# Reading a Nanobody Interface, One Swap at a Time

Target: response regulatory domain-containing protein from Burkholderia sp. Leaf177, MCYSLEIGLIVQLCRSCTAARLRTLIPVFEKMSKRLPHDDQTEFSVWNKKRSVQPGIQRKVLVAHTDRSIGESIVLMLGLRGNSSMYAPDLESLHLQLDFWDPAVVFIDTRLEDKTDYAFMLAMKSDPLHSARLWIAMSDIAKEESAETLRNMGFDGLCRRPCPVWKLYEILNEFYLPITRQHDPDQDK

Starting binder, a nanobody numbered straight along its chain: QVQLQESGGGLVQPGGSLRLSCAASGRLSNVIGMSWFRQAPGKEREFVAVAEVKYGSTFYADSVQGRFTVSRDDAKNTVYLQMNSLKPEDTAVYYCAISIRSSSGRPDYYWGQGTQVTVSA

Co-folded model of the target and the binder:
């Protein structure tokens, strides 16, 4: 199931790609196909209730990742689905883009942090401007990256690496889905 | 400390072009970004463009993408904003800003005094 969806996305993207671009995407696909959820307790979880506050606002999505090929491939694939996406290779570039580009959603590779203290995320949590963003950890299966730890550090959710792009689409679609008057009160208690 | 000196603002007709400059001096060894913001009367200050020092990447607000170009001259520690196809809605005070890495882990931001750009017939 995950393999066929990602293969379909890669094929669809490659209708307009050169052979060199296809070769760039193959390693991302192979990494995603190798990571099956059978080893993780939680492969994907979003535990907050954040939503975009303005319908029709441009969907600014930041992807911070240690591997440039993977990060730029994710940005490309998100961009083909109508998101305005940018890649950040480290926390310094991420911070500039937070301040100047003001993305509402951040997918952040946990390898960018010092996982002994998560000092960057704690700083984001303490600042109302930054804590209002949707923060999704692209994480590994380690005790320093448990869902409980990530929640305590200010993340709003996680996706275990390699993160299938369709899960990132699900997160984005839910965040940007227009708020309607469906149901809501059970969350209070 | 860091000092910013802006120039190049003025009055221009719609469809015209203008080039802003911002020269930085002082302690520049830890500059991580050089950027432009603008503020129209009665509106919030908004991002326009940034040039990253380390990676050389540039980013633009959607309202100016394709019309404005940010660039740097490293030898002069100067950032430029080339503004083409100017529209009346580009009328604003344009601010230069630089981001400097600090020991606290959060960048320090330094702002210029602003330069007025007016686009009208």
């Amino acid at each position: 199931m995950c393999y066929s969806l990602e293969i379909g996305l890669i094929v669809q993207l490659c209708r307009s790609c050169t052979a060199a671009r296809l070769r760039t995407l193959i390693p991302v696909f192979e990494k995603m196909s190798k990571r099956l959820p059978h080893d993780d307790q939680t492969e994907f979880s979003v535990w907050n209730k954040k939503r975009s506050v303005q319908p029709g606002i441009q969907r600014k999505v930041l992807v911070a990742h240690t591997d440039r090929s993977i990060g730029e491939s994710i940005v490309l694939m998100l961009g083909l689905r109508g998101n305005s996406s940018m890649y950040a290779p480290d926390l310094e570039s991420l911070h500039l883009q937070l301040d100047f580009w003001d993305p509402a959603v951040v997918f952040i590779d946990t390898r960018l942090e010092d996982k002994t203290d998560y000092a960057f995320m704690l700083a984001m949590k303490s600042d109302p401007l930054h804590s209002a963003r949707l923060w999704i950890a692209m994480s590994d299966i380690a005790k320093e990256e448990s869902a409980e730890t990530l929640r305590n550090m200010g993340f709003d959710g996680l996706c275990r690496r390699p993160c299938p792009v369709w899960k990132l689409y699900e997160i984005l679609n839910e965040f940007y889905l227009p708020i309607t008057r469906q149901h809501d009160p059970d969350q209070d208690k | 400390q860091v000092q910013l000196q802006e120039s190049g603002g003025g009055l221009v007709q719609p469809g015209g072009s203008l080039r802003l400059s911002c020269a930085a001096s002082g302690r520049l060894s830890n500059v991580i970004g050089m950027s432009w913001f603008r503020q129209a009367p009665g509106k919030e200050r908004e991002f326009v463009a940034v040039a990253e020092v380390k990676y050389g990447s540039t980013f633009y607000a959607d309202s100016v993408q394709g019309r404005f170009t940010v660039s740097r001259d490293d030898a002069k520690n100067t950032v430029y904003l080339q503004m083409n196809s100017l529209k009346p809605e580009d009328t604003a005070v344009y601010y230069c800003a630089i981001s400097i890495r600090s020991s606290s882990g959060r960048p320090d931001y330094y702002w210029g005094q602003g330069t007025q750009v007016t686009v009208s017939a």

The structures and the binding outcomes below are all computed, with a model judging each interface; nothing here is measured.

## CDR1, CDR2 and CDR3 around H95, L96 and F100

Problem: The first design makes two swaps in the binder, V50P in CDR2 and P107F in CDR3. What happens when one position gains a proline and another gives one up?

Solution: Predicted affinity is much lower, and the running best stays as it is. In the starting binder, V50 lies against the target's F100 and P107 against the target's H95. With both swaps in place, the model can't settle on a reliable placement, so no new contacts can be read. One possible reason is that proline at 50 stiffens the backbone where a flexible valine sat. The swaps came together, so the blame can't be divided.

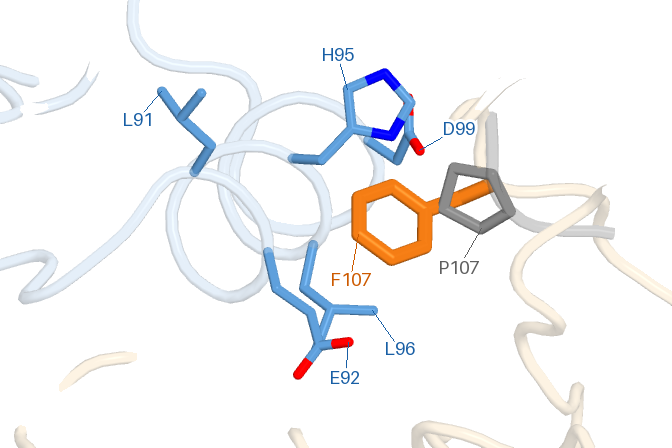
Close-up of P107F laid onto the earlier design's pose, with the old side chain in gray, the new one in orange and the target's L91, E92, H95, L96 and D99 in blue. These views use one predicted model apiece and draw its polar contacts as dashes; the discussion ignores those that don't recur across predictions.

Problem: Next come G33K in CDR1 and R101N in CDR3. One swap adds a positive charge and the other removes one. Does it matter where the charge sits?

Solution: The predicted effect is strongly negative, and neither swap is kept. Before the change, G33 only just reaches the target's L96, while R101 forms a salt bridge with the target's E92. Afterwards the binder's position is too uncertain to interpret. Asparagine carries no charge, so it can't replace the salt bridge, which may be part of the problem. Whether K33 does harm of its own is left open by this pair.

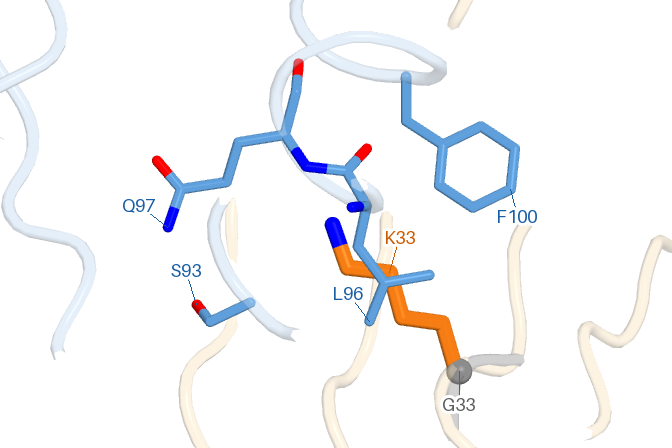
Close-up of G33K laid onto the earlier design's pose, with the target's S93, L96, Q97 and F100.

Problem: Position 33 is tried again with a smaller residue, G33S, alongside P107T in CDR3. Can two small, polar side chains serve here?

Solution: Again predicted affinity falls a long way, and the running best is unchanged. G33 had a marginal contact with L96 and P107 a fuller one with H95, but the new model gives no dependable view of either. Both new residues bring a hydroxyl to places that had none, and that added polarity may suit these spots poorly. Which swap matters more can't be told from this design.

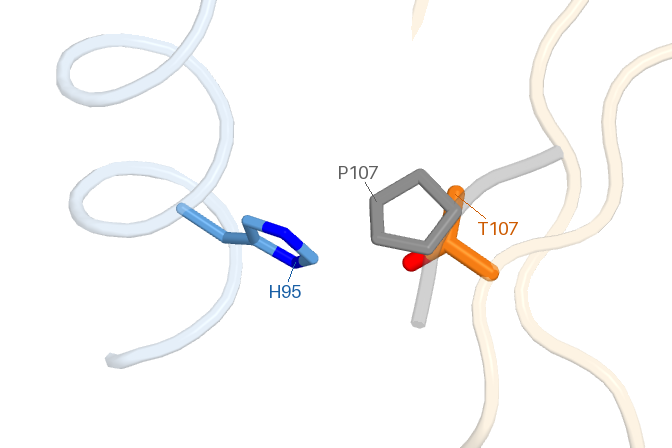
Close-up of P107T, with the target's H95.

## CDR2 and CDR3 beside S93, L96 and F100

Problem: Now S57T in CDR2 is paired with S99A in CDR3. One swap adds a methyl group, and the other removes a hydroxyl. Is either change large enough to notice?

Solution: Predicted affinity is higher, so T57 and A99 both enter the running best. The contacts explain little of this. Position 57 has no lasting contact with the target before or after. S99 sits at the margin of L96 and F100, and A99 keeps only the marginal contact with L96. Alanine is less polar than serine, which may suit these nonpolar neighbors, but the pair doesn't show which swap helps.

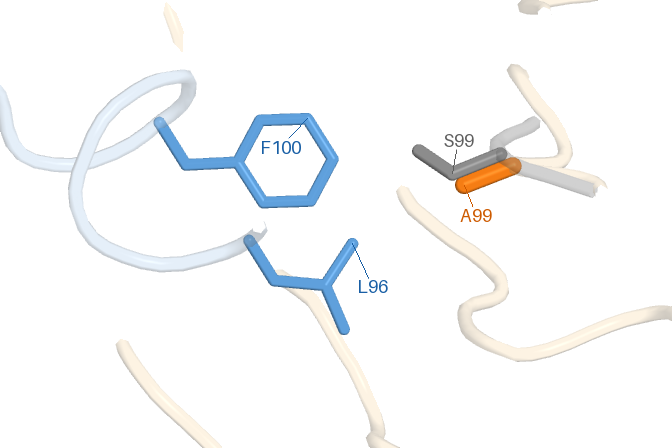
Close-up of S99A, with the target's L96 and F100.

Problem: P107T returns, this time alone. What does threonine do at this CDR3 position without a partner swap?

Solution: The predicted effect is negative, and P107 stays. The proline rests against H95, whereas the threonine makes only slight contact with it. Two salt bridges elsewhere also disappear from the model: binder R101 with target E92, and binder R106 with target D127. Threonine is more polar than proline, so it may be a poorer partner for H95. Because this swap is tested singly, the predicted loss belongs to it.

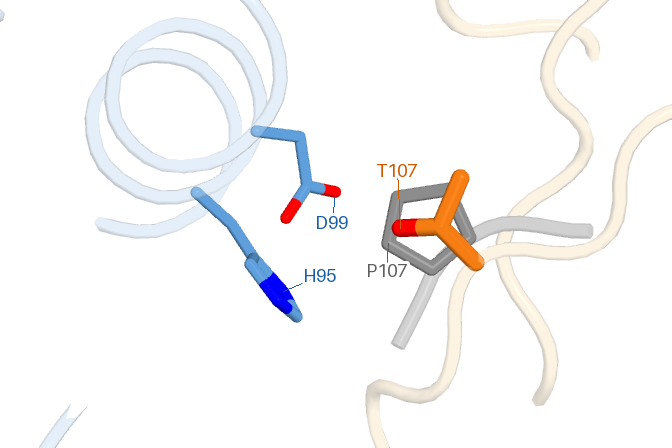
Close-up of P107T, with the target's H95 and D99.

Problem: E52V replaces a charged CDR2 residue with a compact, nonpolar one. Is the charge needed, or will a side chain that merely fills space do?

Solution: Predicted affinity is lower, and E52 remains in the running best. The glutamate hydrogen-bonds to the target's S93 and also touches S93 and L96. Valine keeps those touching contacts but loses the hydrogen bond, and Y55 nearby loses its own hydrogen bond to the target's D90. The likely reason is simple: valine's side chain has no polar group with which to bond to S93.

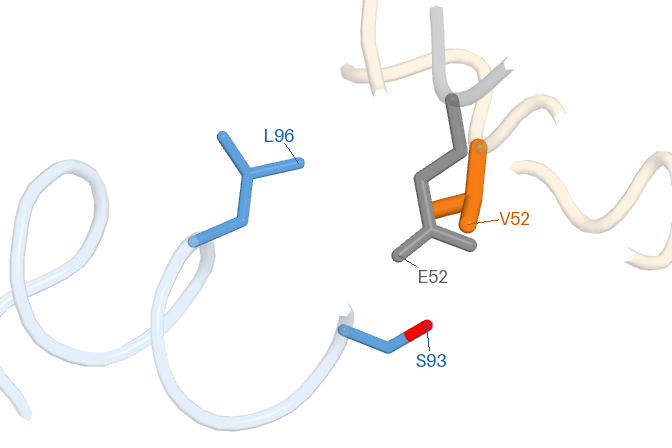
Close-up of E52V, with the target's S93 and L96.

## The outer side of CDR2, positions 59 and 55

Problem: F59K trades an aromatic ring for a long, positively charged chain at the far end of CDR2. What becomes of a contact that had been made by a ring?

Solution: Predicted affinity is much higher, and K59 joins the running best. F59 had lain against the target's M86 and Q97; K59 lies against M86 and W101. In CDR3, A97 and A99 now both press against F100. Lysine may work because its long carbon chain can cover nonpolar surface while its charged end stays near water. This swap is made alone, so the predicted gain is its own.

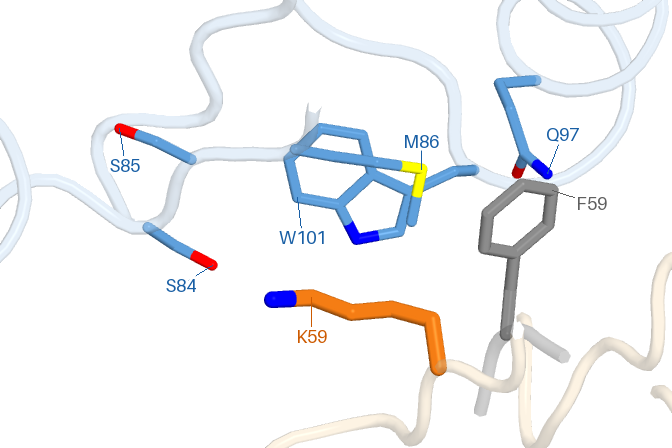
Close-up of F59K, with the target's S84, S85, M86, Q97 and W101.

Problem: Y55G strips a CDR2 tyrosine down to a residue with no side chain. How much of the interface depends on that tyrosine?

Solution: A great deal, according to the model: predicted affinity is far lower, and Y55 is kept. The tyrosine touches the target's P89 and D90 and hydrogen-bonds to D90. G55 has no lasting contact, and the whole binder shifts on the target. K59 gains contact with Q97, but A97 and A99 lose their hold on F100. Glycine has neither the ring nor the hydroxyl of tyrosine, which probably accounts for the lost contacts around D90.

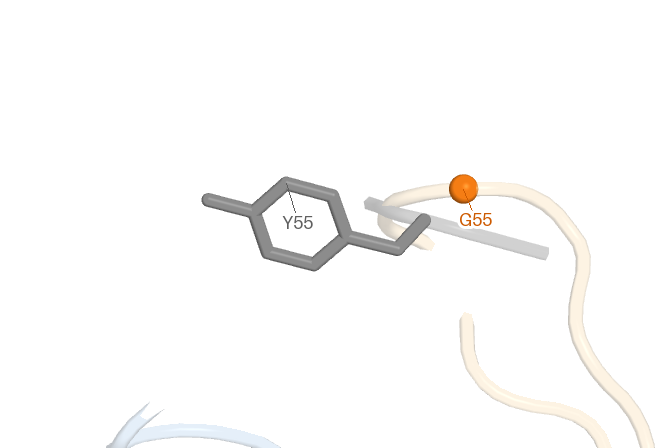
Close-up of Y55G, with the old binder laid onto the new pose and no target residue close enough to be drawn.

## Charge and packing across the three CDRs

Problem: E52V is tried on the newer background, together with I98V, which trims a nonpolar CDR3 residue. Does the changed setting alter what valine does at 52?

Solution: The predicted effect is strongly negative, and the running best holds. Here E52 hydrogen-bonds to S93 and touches L96, while I98 makes only a glancing contact with F100. The model offers no trustworthy arrangement for the new pair. Losing the glutamate's hydrogen bond may again contribute, as E52V also lowers predicted affinity when tested alone. The share due to I98V is unknown.

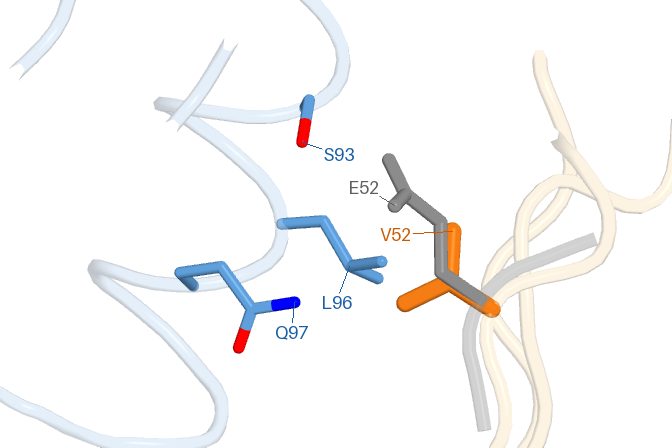
Close-up of E52V laid onto the earlier design's pose, with the target's S93, L96 and Q97.

Problem: I32L in CDR1 and R101K in CDR3 are both conservative. One keeps the residue nonpolar, and the other keeps the positive charge. Are close relatives interchangeable here?

Solution: Not in this combination: predicted affinity is much lower, and neither swap is carried forward. The contacts at the two positions don't explain why. L32 still touches the target's E92 and L96, as I32 did, and K101 still touches E92 and forms the salt bridge. The visible losses lie elsewhere, where Y55 no longer rests against D90 and R106 loses its salt bridge with D127. The design can't say which swap leads to them.

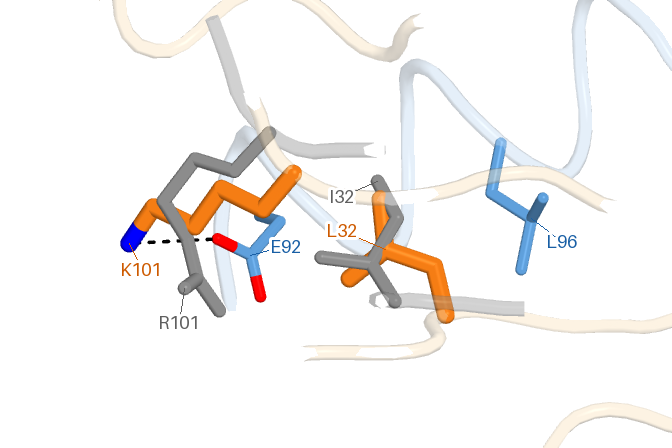
Close-up of I32L and R101K, with the target's E92 and L96.

Problem: V50L in CDR2 and P107I in CDR3 both install larger nonpolar side chains. Is there room for them against F100 and H95?

Solution: Predicted affinity is higher, and L50 and I107 both join the running best. L50 keeps the contact with F100, and I107 keeps the one with H95. Around them the contacts rearrange. F47 reaches M86, E52 adds a hydrogen bond to Q97, and the K59 side chain hydrogen-bonds to the backbone of Y87. In exchange, E52 leaves L96, K59 leaves W101 and R106 leaves H95. Both new residues are nonpolar, which may be why the original contacts survive. The gain belongs to the pair.

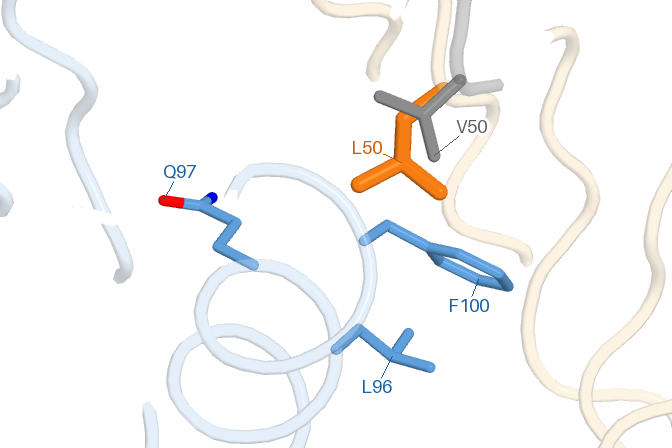
Close-up of V50L, with the target's L96, Q97 and F100.

## The F100 contact and its neighbors

Problem: A97G and R101P both fall in CDR3. One removes a methyl group, and the other swaps a charged chain for a rigid ring. Can the loop absorb both?

Solution: Predicted affinity is lower, and the running best stands. A97 sits firmly against F100, but G97 only grazes it. R101 has its salt bridge with E92, while P101 holds no lasting contact, plausibly because proline has no charge to offer. Nearby, K59 exchanges its bond to the backbone of Y87 for bonds to S84 and the backbone of S85. L50 gains M86 as F47 loses it, and D62 loses its hydrogen bond to S84. The two swaps can't be separated.

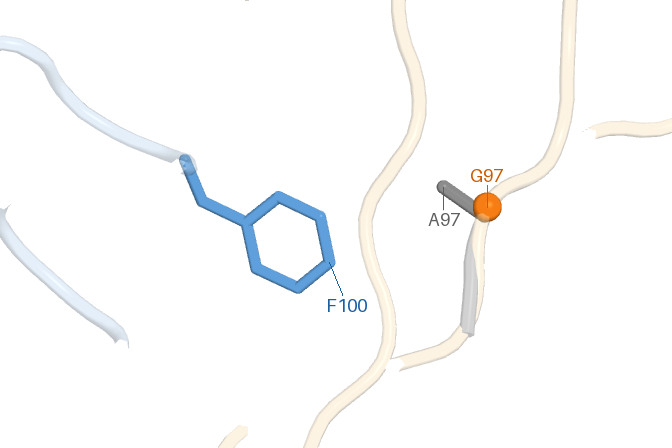
Close-up of A97G, with the target's F100.

Problem: E52F puts a large aromatic ring where the glutamate sits in CDR2. Could a ring make up for the lost charge?

Solution: The predicted effect is strongly negative, and E52 stays. In the running best, E52 hydrogen-bonds to both S93 and Q97 and also touches S93. With phenylalanine the model finds no arrangement it can support. The side chain of phenylalanine can't form those hydrogen bonds, a shortcoming it shares with valine at this position.

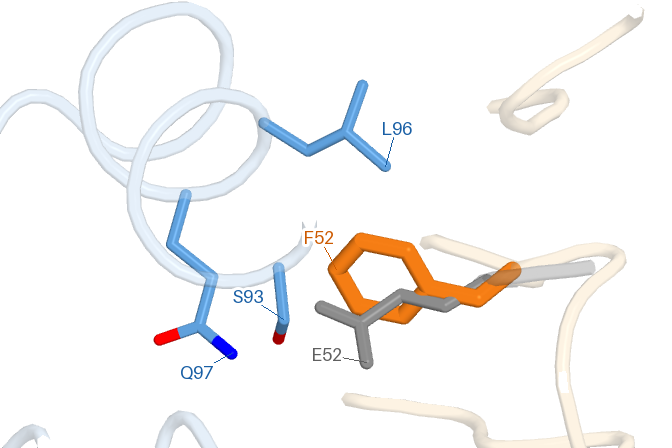
Close-up of E52F laid onto the earlier design's pose, with the target's S93, L96 and Q97.

Problem: L50G removes the whole side chain at position 50. Does the interface need anything there?

Solution: Evidently so in the model, since predicted affinity drops sharply and L50 is retained. L50 lies against F100; after the swap, the binder can't be placed with confidence. Glycine has no side chain with which to cover the aromatic ring, the likeliest reason for the loss.

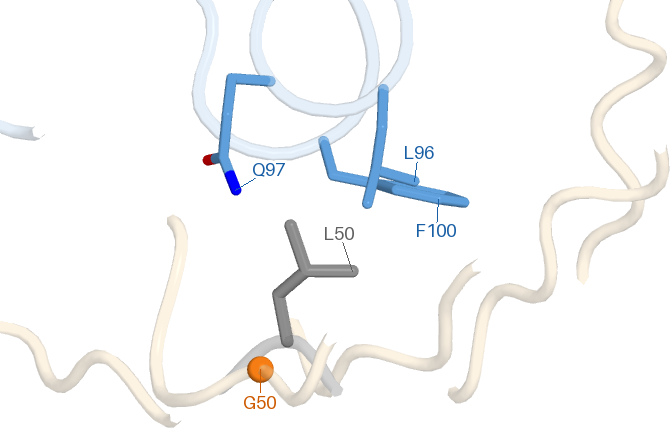
Close-up of L50G, with the target's L96, Q97 and F100.

Problem: L50I keeps position 50 nonpolar but changes its shape, and I98T adds a hydroxyl in CDR3. Does a branched neighbor of leucine do the same job?

Solution: Predicted affinity is lower for the pair, and neither swap is kept. I50 actually touches L96 as well as F100, so contact at position 50 isn't what is missing. T98 loses the slight contact that I98 had with F100, perhaps because it is more polar. Y55 also loses both its hydrogen bond and its packing with D90. Isoleucine's own effect remains unsettled.

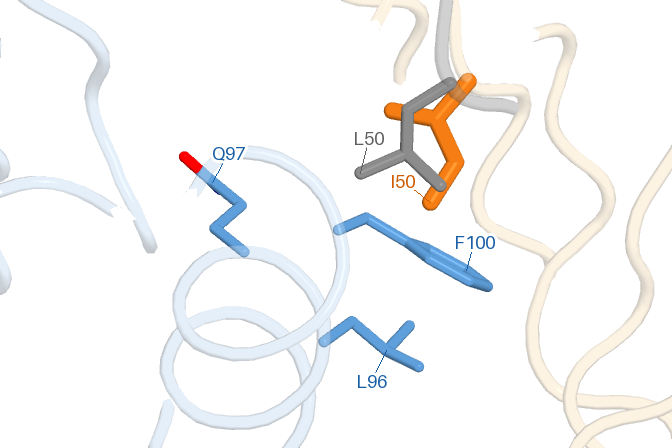
Close-up of L50I, with the target's L96, Q97 and F100.

## The whole interface

The overall best is the running best that took in V50L and P107I. It differs from the starting binder by V50L, S57T, F59K, S99A and P107I, and its predicted affinity is much higher.

Final binder: QVQLQESGGGLVQPGGSLRLSCAASGRLSNVIGMSWFRQAPGKEREFVALAEVKYGTTKYADSVQGRFTVSRDDAKNTVYLQMNSLKPEDTAVYYCAIAIRSSSGRIDYYWGQGTQVTVSA

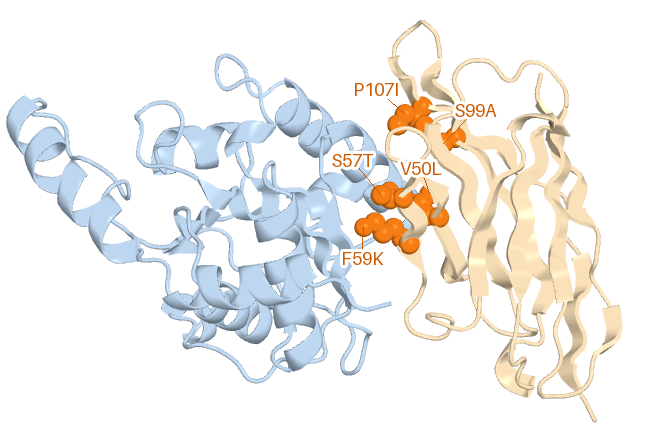
The whole final complex, with the target in pale blue, the binder in pale orange and the side chains that differ from the start as orange spheres.

## What this target wants from a binder

The predictions favor a nonpolar cluster around the target's F100, built in the final design by S35, F37, F47, L50, A97, A99 and Y109. Position 50 needs a real side chain: valine and leucine both serve, while glycine alone is strongly unfavorable. Proline and isoleucine were tried there only in losing pairs.

Around this cluster, polar contacts need matching partners. E52 is best kept for its hydrogen bonds to S93 and Q97, since valine and phenylalanine each lower predicted affinity on their own. Y55 should keep its ring and hydroxyl beside P89 and D90. Lysine is clearly favored over phenylalanine at 59, near M86. K54 forms a salt bridge with D90 but was never varied.

Some lessons are less certain. Over H95, position 107 accepts proline or isoleucine, while threonine is unfavorable even alone. R101 pairs with E92, and every design that changed it did worse, though always with a second swap. The same caution covers G33, where lysine and serine both appeared in losing pairs. The safest course the predictions suggest is to keep F100 covered, preserve the polar partners of S93 and D90, and avoid emptying positions 50 and 55.